# Designing a minibinder against lumazine synthase

The site on this target, 6,7-dimethyl-8-ribityllumazine synthase from the Parcubacteria group, mixes two kinds of chemistry. Its helices and a short stretch of strand present nonpolar methionine, leucine and valine side chains beside charged glutamates and lysine. A binder has to cover the oily surface without stripping water from charges it cannot satisfy.

Target sequence, possibly one domain of the protein: MLKKQYQDIIPQTSATFRESKIGVVVGLFNRELTESLEKKCIATLKNAGISEDSITVAHVPGAFEIPLACQRLAQTKKYNALIALGVIIKGDTYHFELIANECARGVMDVMLKHDAPIVFEVLAGSREDMEKRCGDDEYNKGIEAANVALLLLKELPNLL

Starting binder, 87 residues: GEEVLEERIVDISSDVTVIVLSKHFLITLRRVGEDTFQPFLVIVMDDGTMHGFPAKRLRAGKNRLRFENYIVEVLDSKTARVRRVKR

Backbone model:
Amino acid sequence: MLKKQYQDIIPQTSATFRESKIGVVVGLFNRELTESLEKKCIATLKNAGISEDSITVAHVPGAFEIPLACQRLAQTKKYNALIALGVIIKGDTYHFELIANECARGVMDVMLKHDAPIVFEVLAGSREDMEKRCGDDEYNKGIEAANVALLLLKELPNLL
Amino acid sequence: GEEVLEERIVDISSDVTVIVLSKHFLITLRRVGEDTFQPFLVIVMDDGTMHGFPAKRLRAGKNRLRFENYIVEVLDSKTARVRRVKR
């Protein structure tokens, strides 16, 4: 179950989180869904002890613009982790696969170039799947993205 | 220091080696030199979603990677040691 998985791998609260700075890049395409991801992501970070003042949110038109925004934030060296949130629905554009693949590759390139951890939650699939993953419940992928970022904040000294 | 609960030796002769740590955690090692590897931590969710992150390069006899209660160390160009330690 998604809820059990989160509790098995994600630290609850840590003093480390109080001093951490997180950047969140959110695509505006399919805004109803991406707003849901964003709200749940930010709430989860705050509940774990990340200060609201330590969370920076940047909005971009769509998934294709996410890698550049991530690069701009990574270049500042201000953030301990970044989170990329987006939704690409099959059928909204016949360039669906191109956009999804270039976004994923671009974000990986930013991570490697800047030695910057970026949680990638740019979702791609059917509208039905996206509505389930962006719902107002514990299965929202914004919650998962936040919890993965929190795990990385705890483990980063050992990884890097 | 640490109490070792489990240990295994992994053949890393290939250009890419996958080390399964647990249900949710695996590490890939990509060879980038004779004795040097680029590790990636991969977190696997129950629905199959994967989150991958690069970690510090591992060089034989020089350093090791720690994630959770696992330690991964490259011993030579063909061999790595994976330990699970007590938390």

All structures and binding outcomes here are computed, and none has been tested by experiment. Each design is made from, and compared with, the best one so far, called the parent sequence.

## 1. R66N

Binder Arg66, on a strand, rests against target Asn158. Against the parent sequence, R66N likely ties on binding. Asparagine reaches the same residue, so arginine's length and charge seem unnecessary here. The parent sequence stays.

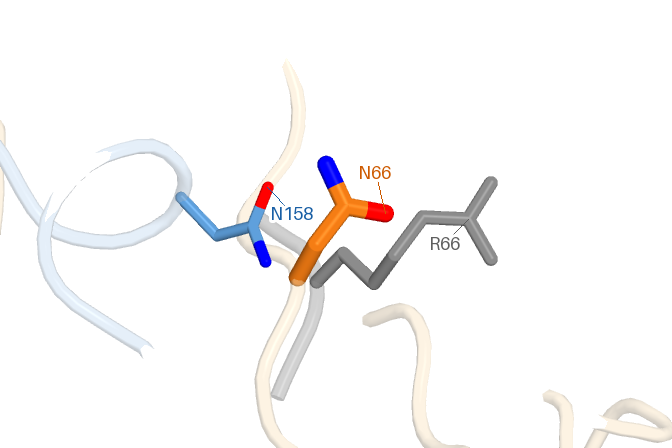
R66N beside target Asn158, with the old side chain in gray, the new one in orange and the target in blue. In every panel, a dashed line is a polar contact in that particular model; only those that persist from model to model count as bonds in the text.

## 2. L41M and F53R

Binder Leu41 grazes target Leu159, while Phe53 lies against target Val119, Val148 and Leu152. With L41M and F53R, the predicted outcome is a large decline, and no reliable bound arrangement emerges. Putting arginine's charge into a nonpolar patch is the likelier cause, though the mutations are not separated. Both are dropped.

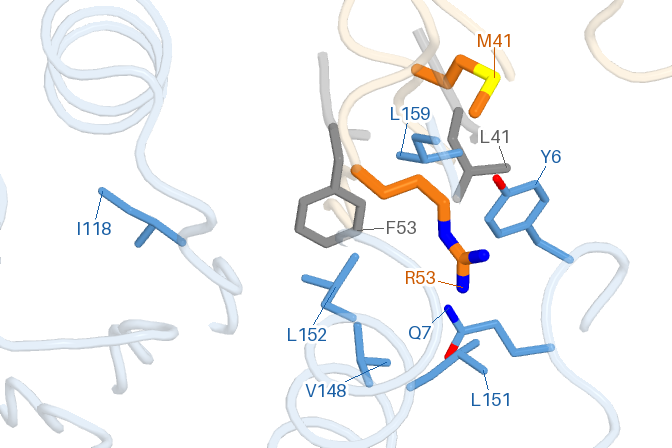
F53R and L41M, with target residues including Ile118, Val148, Leu152 and Leu159.

## 3. T49P

Binder Thr49 sits on a strand, just within reach of target Lys141 and Glu144. T49P lowers predicted affinity and leaves the binder's placement uncertain. Proline lacks both a hydroxyl and a backbone NH, and may distort the strand that carries binder His51 and Phe53. Threonine stays.

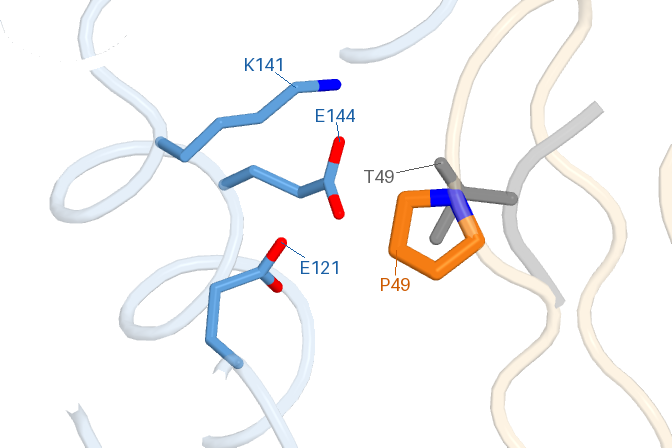
T49P near target Glu121, Lys141 and Glu144.

## 4. G52V

Binder Gly52, on the same strand, makes only slight contact with target Met108 and Met111. Compared with the parent sequence, G52V likely wins on binding. Valine now presses against target Met108, although binder His24 and Met45 lose some contact with the target's N-terminal helix. The branched side chain probably adds nonpolar burial and suits a strand better than flexible glycine. G52V joins the parent sequence.

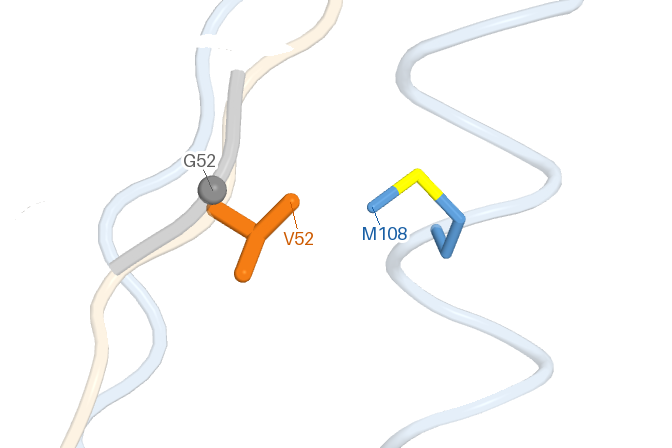
G52V beside target Met108.

## 5. R66Y

R66Y puts an aromatic ring where binder Arg66 meets target Asn158. The computed outcome is essentially no change. Tyrosine keeps that contact and finds no other partner, which suggests a tolerant position at the edge of the interface. The mutation is not kept.

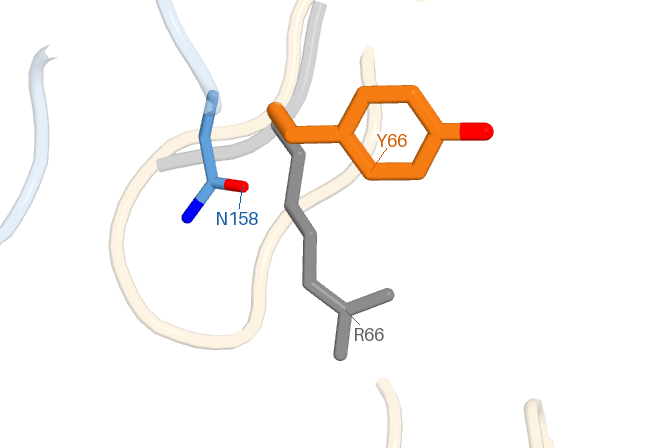
R66Y beside target Asn158.

## 6. F40L and L65F

Binder Phe40 covers target Met108 and Leu112, and Leu65 brushes target Asn158. Together, F40L and L65F leave predicted affinity about the same. Leu40 has no lasting contact with the target, while Phe65 reaches target Leu159 and binder His24 picks up target Ile9. Gains and losses may cancel, or neither may matter much. The parent sequence stands.

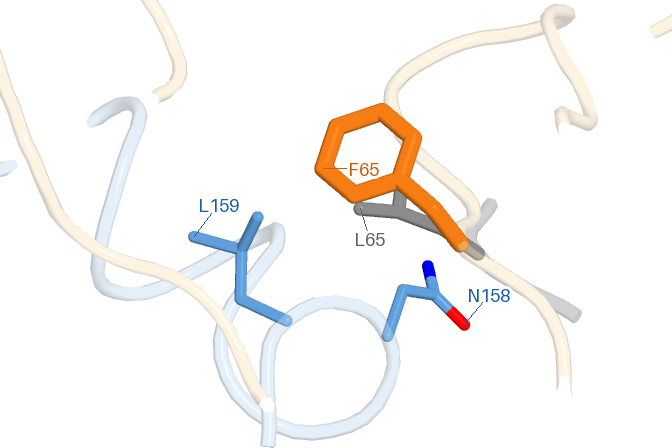
L65F with target Asn158 and Leu159.

## 7. M45Y and V52A

Binder Met45 lies against target Tyr6 and Glu144, and Val52 against target Met108. Against the parent sequence, M45Y with V52A likely loses heavily on binding, with no convincing complex. Tyrosine may be too rigid for methionine's space, and alanine presumably gives up valine's packing. Their shares of the loss are unknown, and both are discarded.

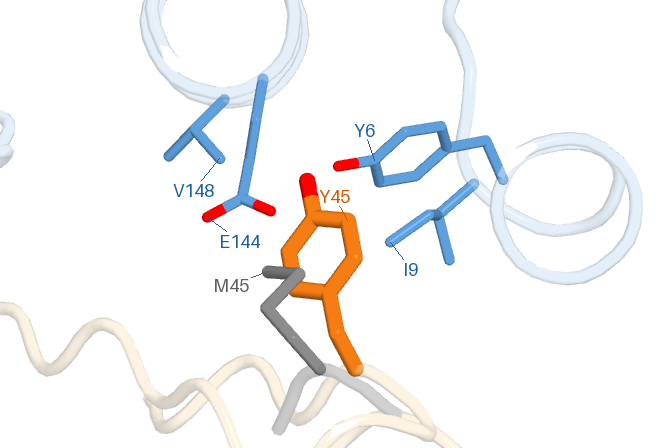
M45Y among target Tyr6, Ile9, Glu144 and Val148.

## 8. F25D and H51R

Binder Phe25 contacts target Ile9 and Leu151. Binder His51 hydrogen bonds to target Glu121 and Glu144 and leans on Val148. F25D and H51R bring a steep predicted decline, and the binder no longer docks reliably. Aspartate is a poor partner for nonpolar side chains. Arginine complements glutamate in charge but may be too long to reproduce histidine's geometry. Either could be responsible, and neither is kept.

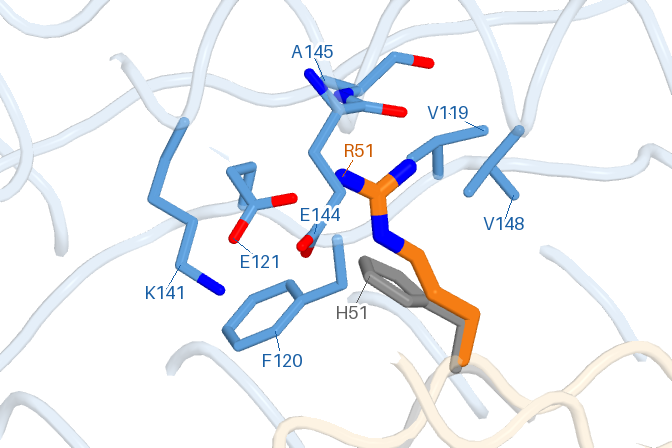
H51R laid onto the earlier design's pose, with target residues including Glu121, Glu144 and Val148.

## 9. T49S and R66S

Binder Thr49 only skims target Lys141 and Glu144, and Arg66 touches target Asn158. The pair T49S and R66S raises predicted affinity. Ser49 forms a hydrogen bond to target Lys141, and Ser66 retains the Asn158 contact. Binder Met45 also regains target Ile9, and Lys56 adds target Leu159. Since earlier changes at position 66 are neutral, the new hydrogen bond is a plausible explanation, but no design isolates it. Both serines are carried forward.

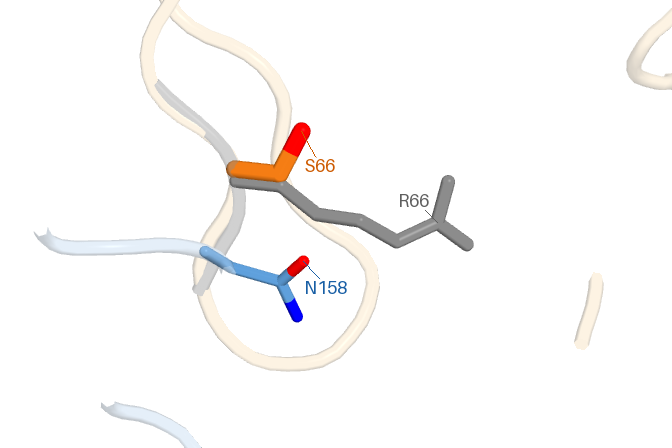
R66S beside target Asn158.

## 10. A55I

Binder Ala55, in a loop, scarcely reaches target Leu159. Relative to the parent sequence, A55I likely comes out ahead on binding. Isoleucine settles against that leucine, which binder Leu41 ceases to contact, and binder Pro54 gains target Met108. The larger nonpolar side chain probably covers the end of the target's last helix more fully. Ile55 is kept.

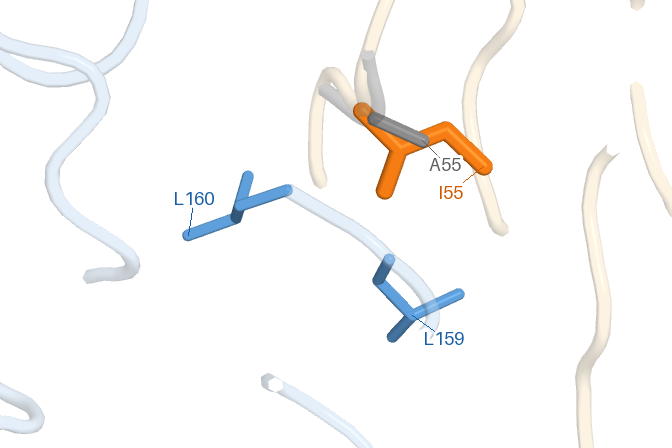
A55I with target Leu159 and Leu160.

## 11. M45K, D47L and P54R

Binder Met45 contacts target Tyr6, Ile9 and Glu144. Binder Asp47 forms a salt bridge with target Lys141, close to the like-charged Glu144, and Pro54 nestles against target Met108, Met111 and Leu112. For M45K, D47L and P54R together, the modelled outcome is a large decline, without a dependable binding position. The design removes a salt bridge and puts charges into two largely nonpolar settings, any of which could hurt. All are dropped.

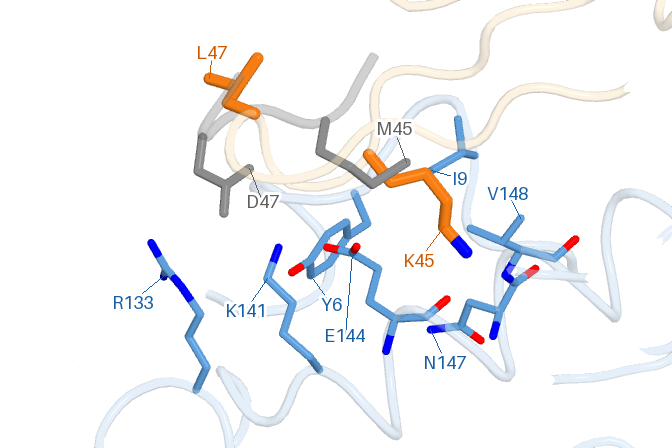
D47L and M45K laid onto the earlier design's pose, with target residues including Tyr6, Ile9, Lys141 and Glu144.

## 12. G33S, E68M and R87Y

Binder Gly33 has no regular target contact, and Arg87 just reaches target Asn158. Binder Glu68, in a loop, makes a backbone hydrogen bond to target Glu155, with their negative charges close together. G33S, E68M and R87Y jointly increase predicted affinity. Met68 keeps the hydrogen bond and lays its neutral side chain against Glu155, while Ser33 and Tyr87 hold no persistent contact. Relief of charge repulsion is the most natural reading, though the credit belongs to the set. All three enter the parent sequence.

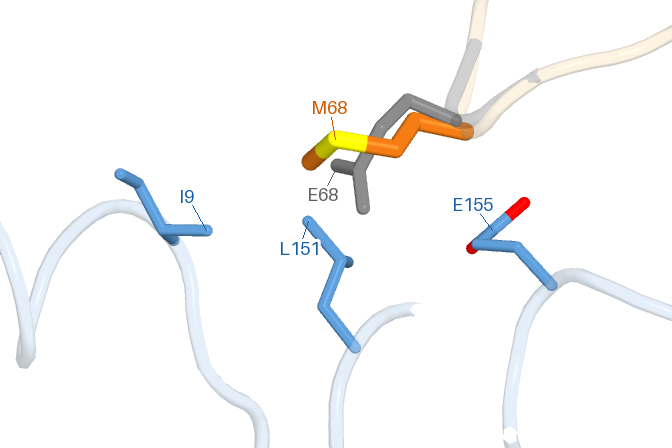
E68M with target Ile9, Leu151 and Glu155.

## 13. D46P

Binder Asp46, in a loop, touches target Gln5. Against the parent sequence, D46P likely ties on binding. Proline contacts both Gln5 and Tyr6 of the target, but binder Phe25 loses target Ile9. The loop seems to accept proline with no net benefit, and Asp46 stays.

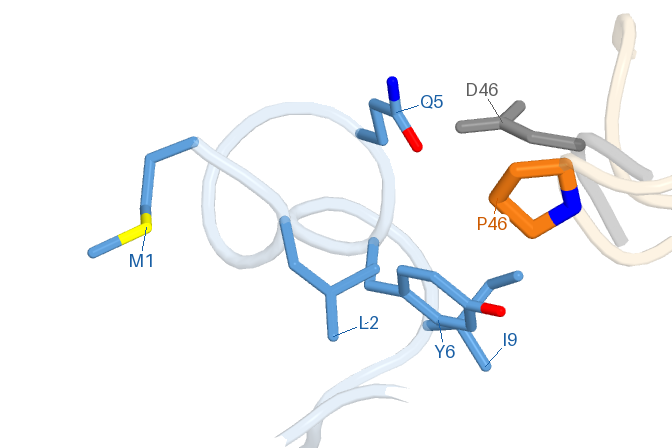
D46P near target Leu2, Gln5, Tyr6 and Ile9.

## 14. D46P and T79K

D46P again replaces the binder aspartate beside target Gln5, now with T79K at a strand position that does not engage the target. The predicted outcome is no appreciable change. Pro46 adds target Tyr6 and binder His24 meets target Asp8, apparently to little effect. Lys79 finds no partner, and neither mutation is retained.

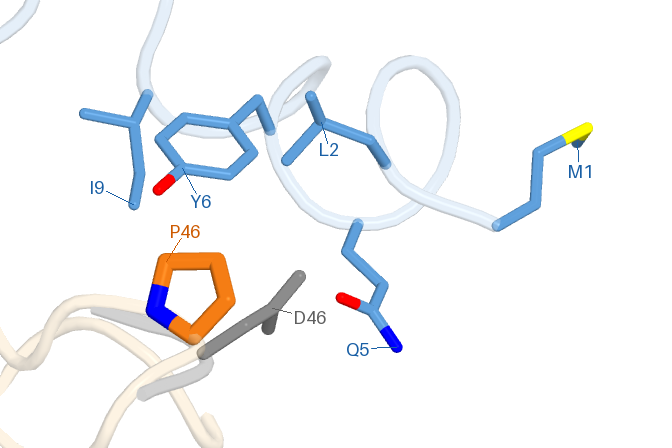
D46P from the design with T79K, near target Gln5 and Tyr6.

## 15. R57K

Binder Arg57 is a loop residue with no sustained target contact. R57K keeps predicted affinity roughly level. Lysine preserves the charge and likewise stays clear of the target, which probably explains the tie. The parent sequence is unchanged.

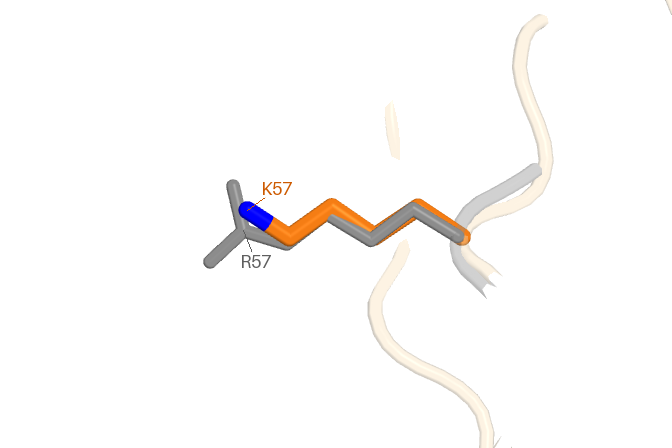
R57K, with no target residue close enough to be drawn.

## 16. D46P and D76S

This design pairs D46P, next to target Gln5, with D76S, on a binder strand out of contact with the target. It likely matches the parent sequence on binding. Pro46 again reaches target Tyr6, binder His24 meets target Asp8, and Ser76 makes no steady contact. These additions near the target's N-terminus appear to be worth little, and both mutations are set aside.

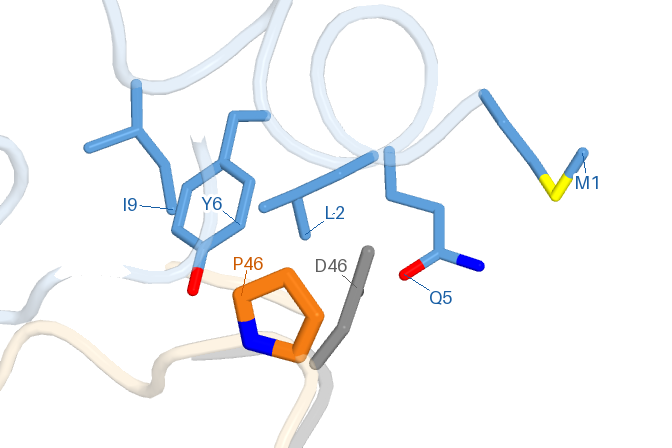
D46P from the design with D76S, near target Gln5 and Tyr6.

## 17. I43L and N69G

Binder Ile43, on a strand, lightly brushes target Ile9, Val148 and Leu151, while loop residue Asn69 has no consistent partner. With I43L and N69G, computed binding is about unchanged. Leu43 still only grazes Val148 and Leu151, and Gly69 remains out of contact. Binder Tyr87 gains a hydrogen bond to target Glu155 as Phe25 loses target Leu151, perhaps an even trade. Neither mutation is kept.

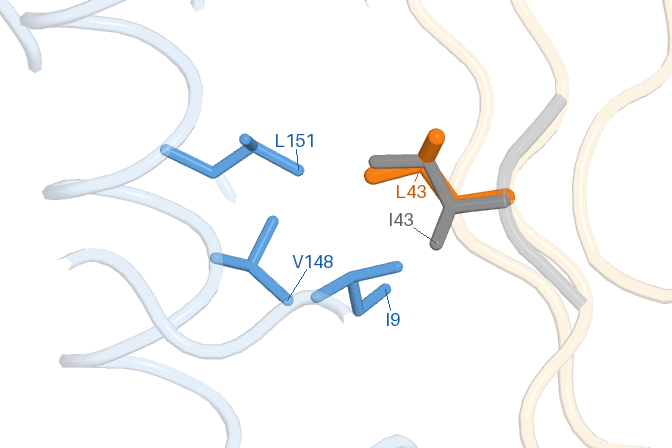
I43L with target Ile9, Val148 and Leu151.

## What the target wants from a binder

The best sequence is design 12, carrying G33S, T49S, G52V, A55I, R66S, E68M and R87Y. It is predicted to bind far better than the starting binder, with a confidently modelled interface.

Final sequence: GEEVLEERIVDISSDVTVIVLSKHFLITLRRVSEDTFQPFLVIVMDDGSMHVFPIKRLRAGKNRLSFMNYIVEVLDSKTARVRRVKY

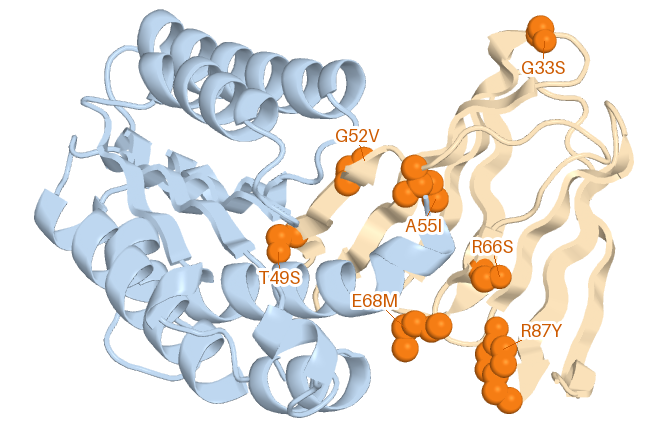
The final complex, with the target in pale blue, the binder in pale orange and side chains that differ from the start as orange spheres.

The predictions favor a nonpolar core centered on binder positions 52 to 55. Val52 and Pro54 cover target Met108, with Pro54 extending to Met111 and Leu112. Aromatic Phe53 sits against target Ile118, Val119, Val148 and Leu152, and Ile55 meets target Leu159. Val52 and Ile55 have the clearest support, since each improves predicted binding on its own. Binder Phe25, Phe40, Met45 and Phe67 extend the packing, and Lys56 pairs its backbone with that of target Leu159.

At the charged border, the models favor compact polar partners: binder His51 for target Glu121 and Glu144, and Asp47 and Ser49 for target Lys141. Beside target Glu155, the best design has a neutral side chain at binder position 68 and keeps the backbone hydrogen bond. Binder positions 46, 57 and 66 tolerate the substitutions tried.

The predictions argue against proline at binder position 49. They also caution against charge at 25, 45, 53 or 54, tyrosine at 45, a smaller residue at 52, and replacing Asp47 or His51, though these warnings all come from combined mutations whose individual costs are unknown.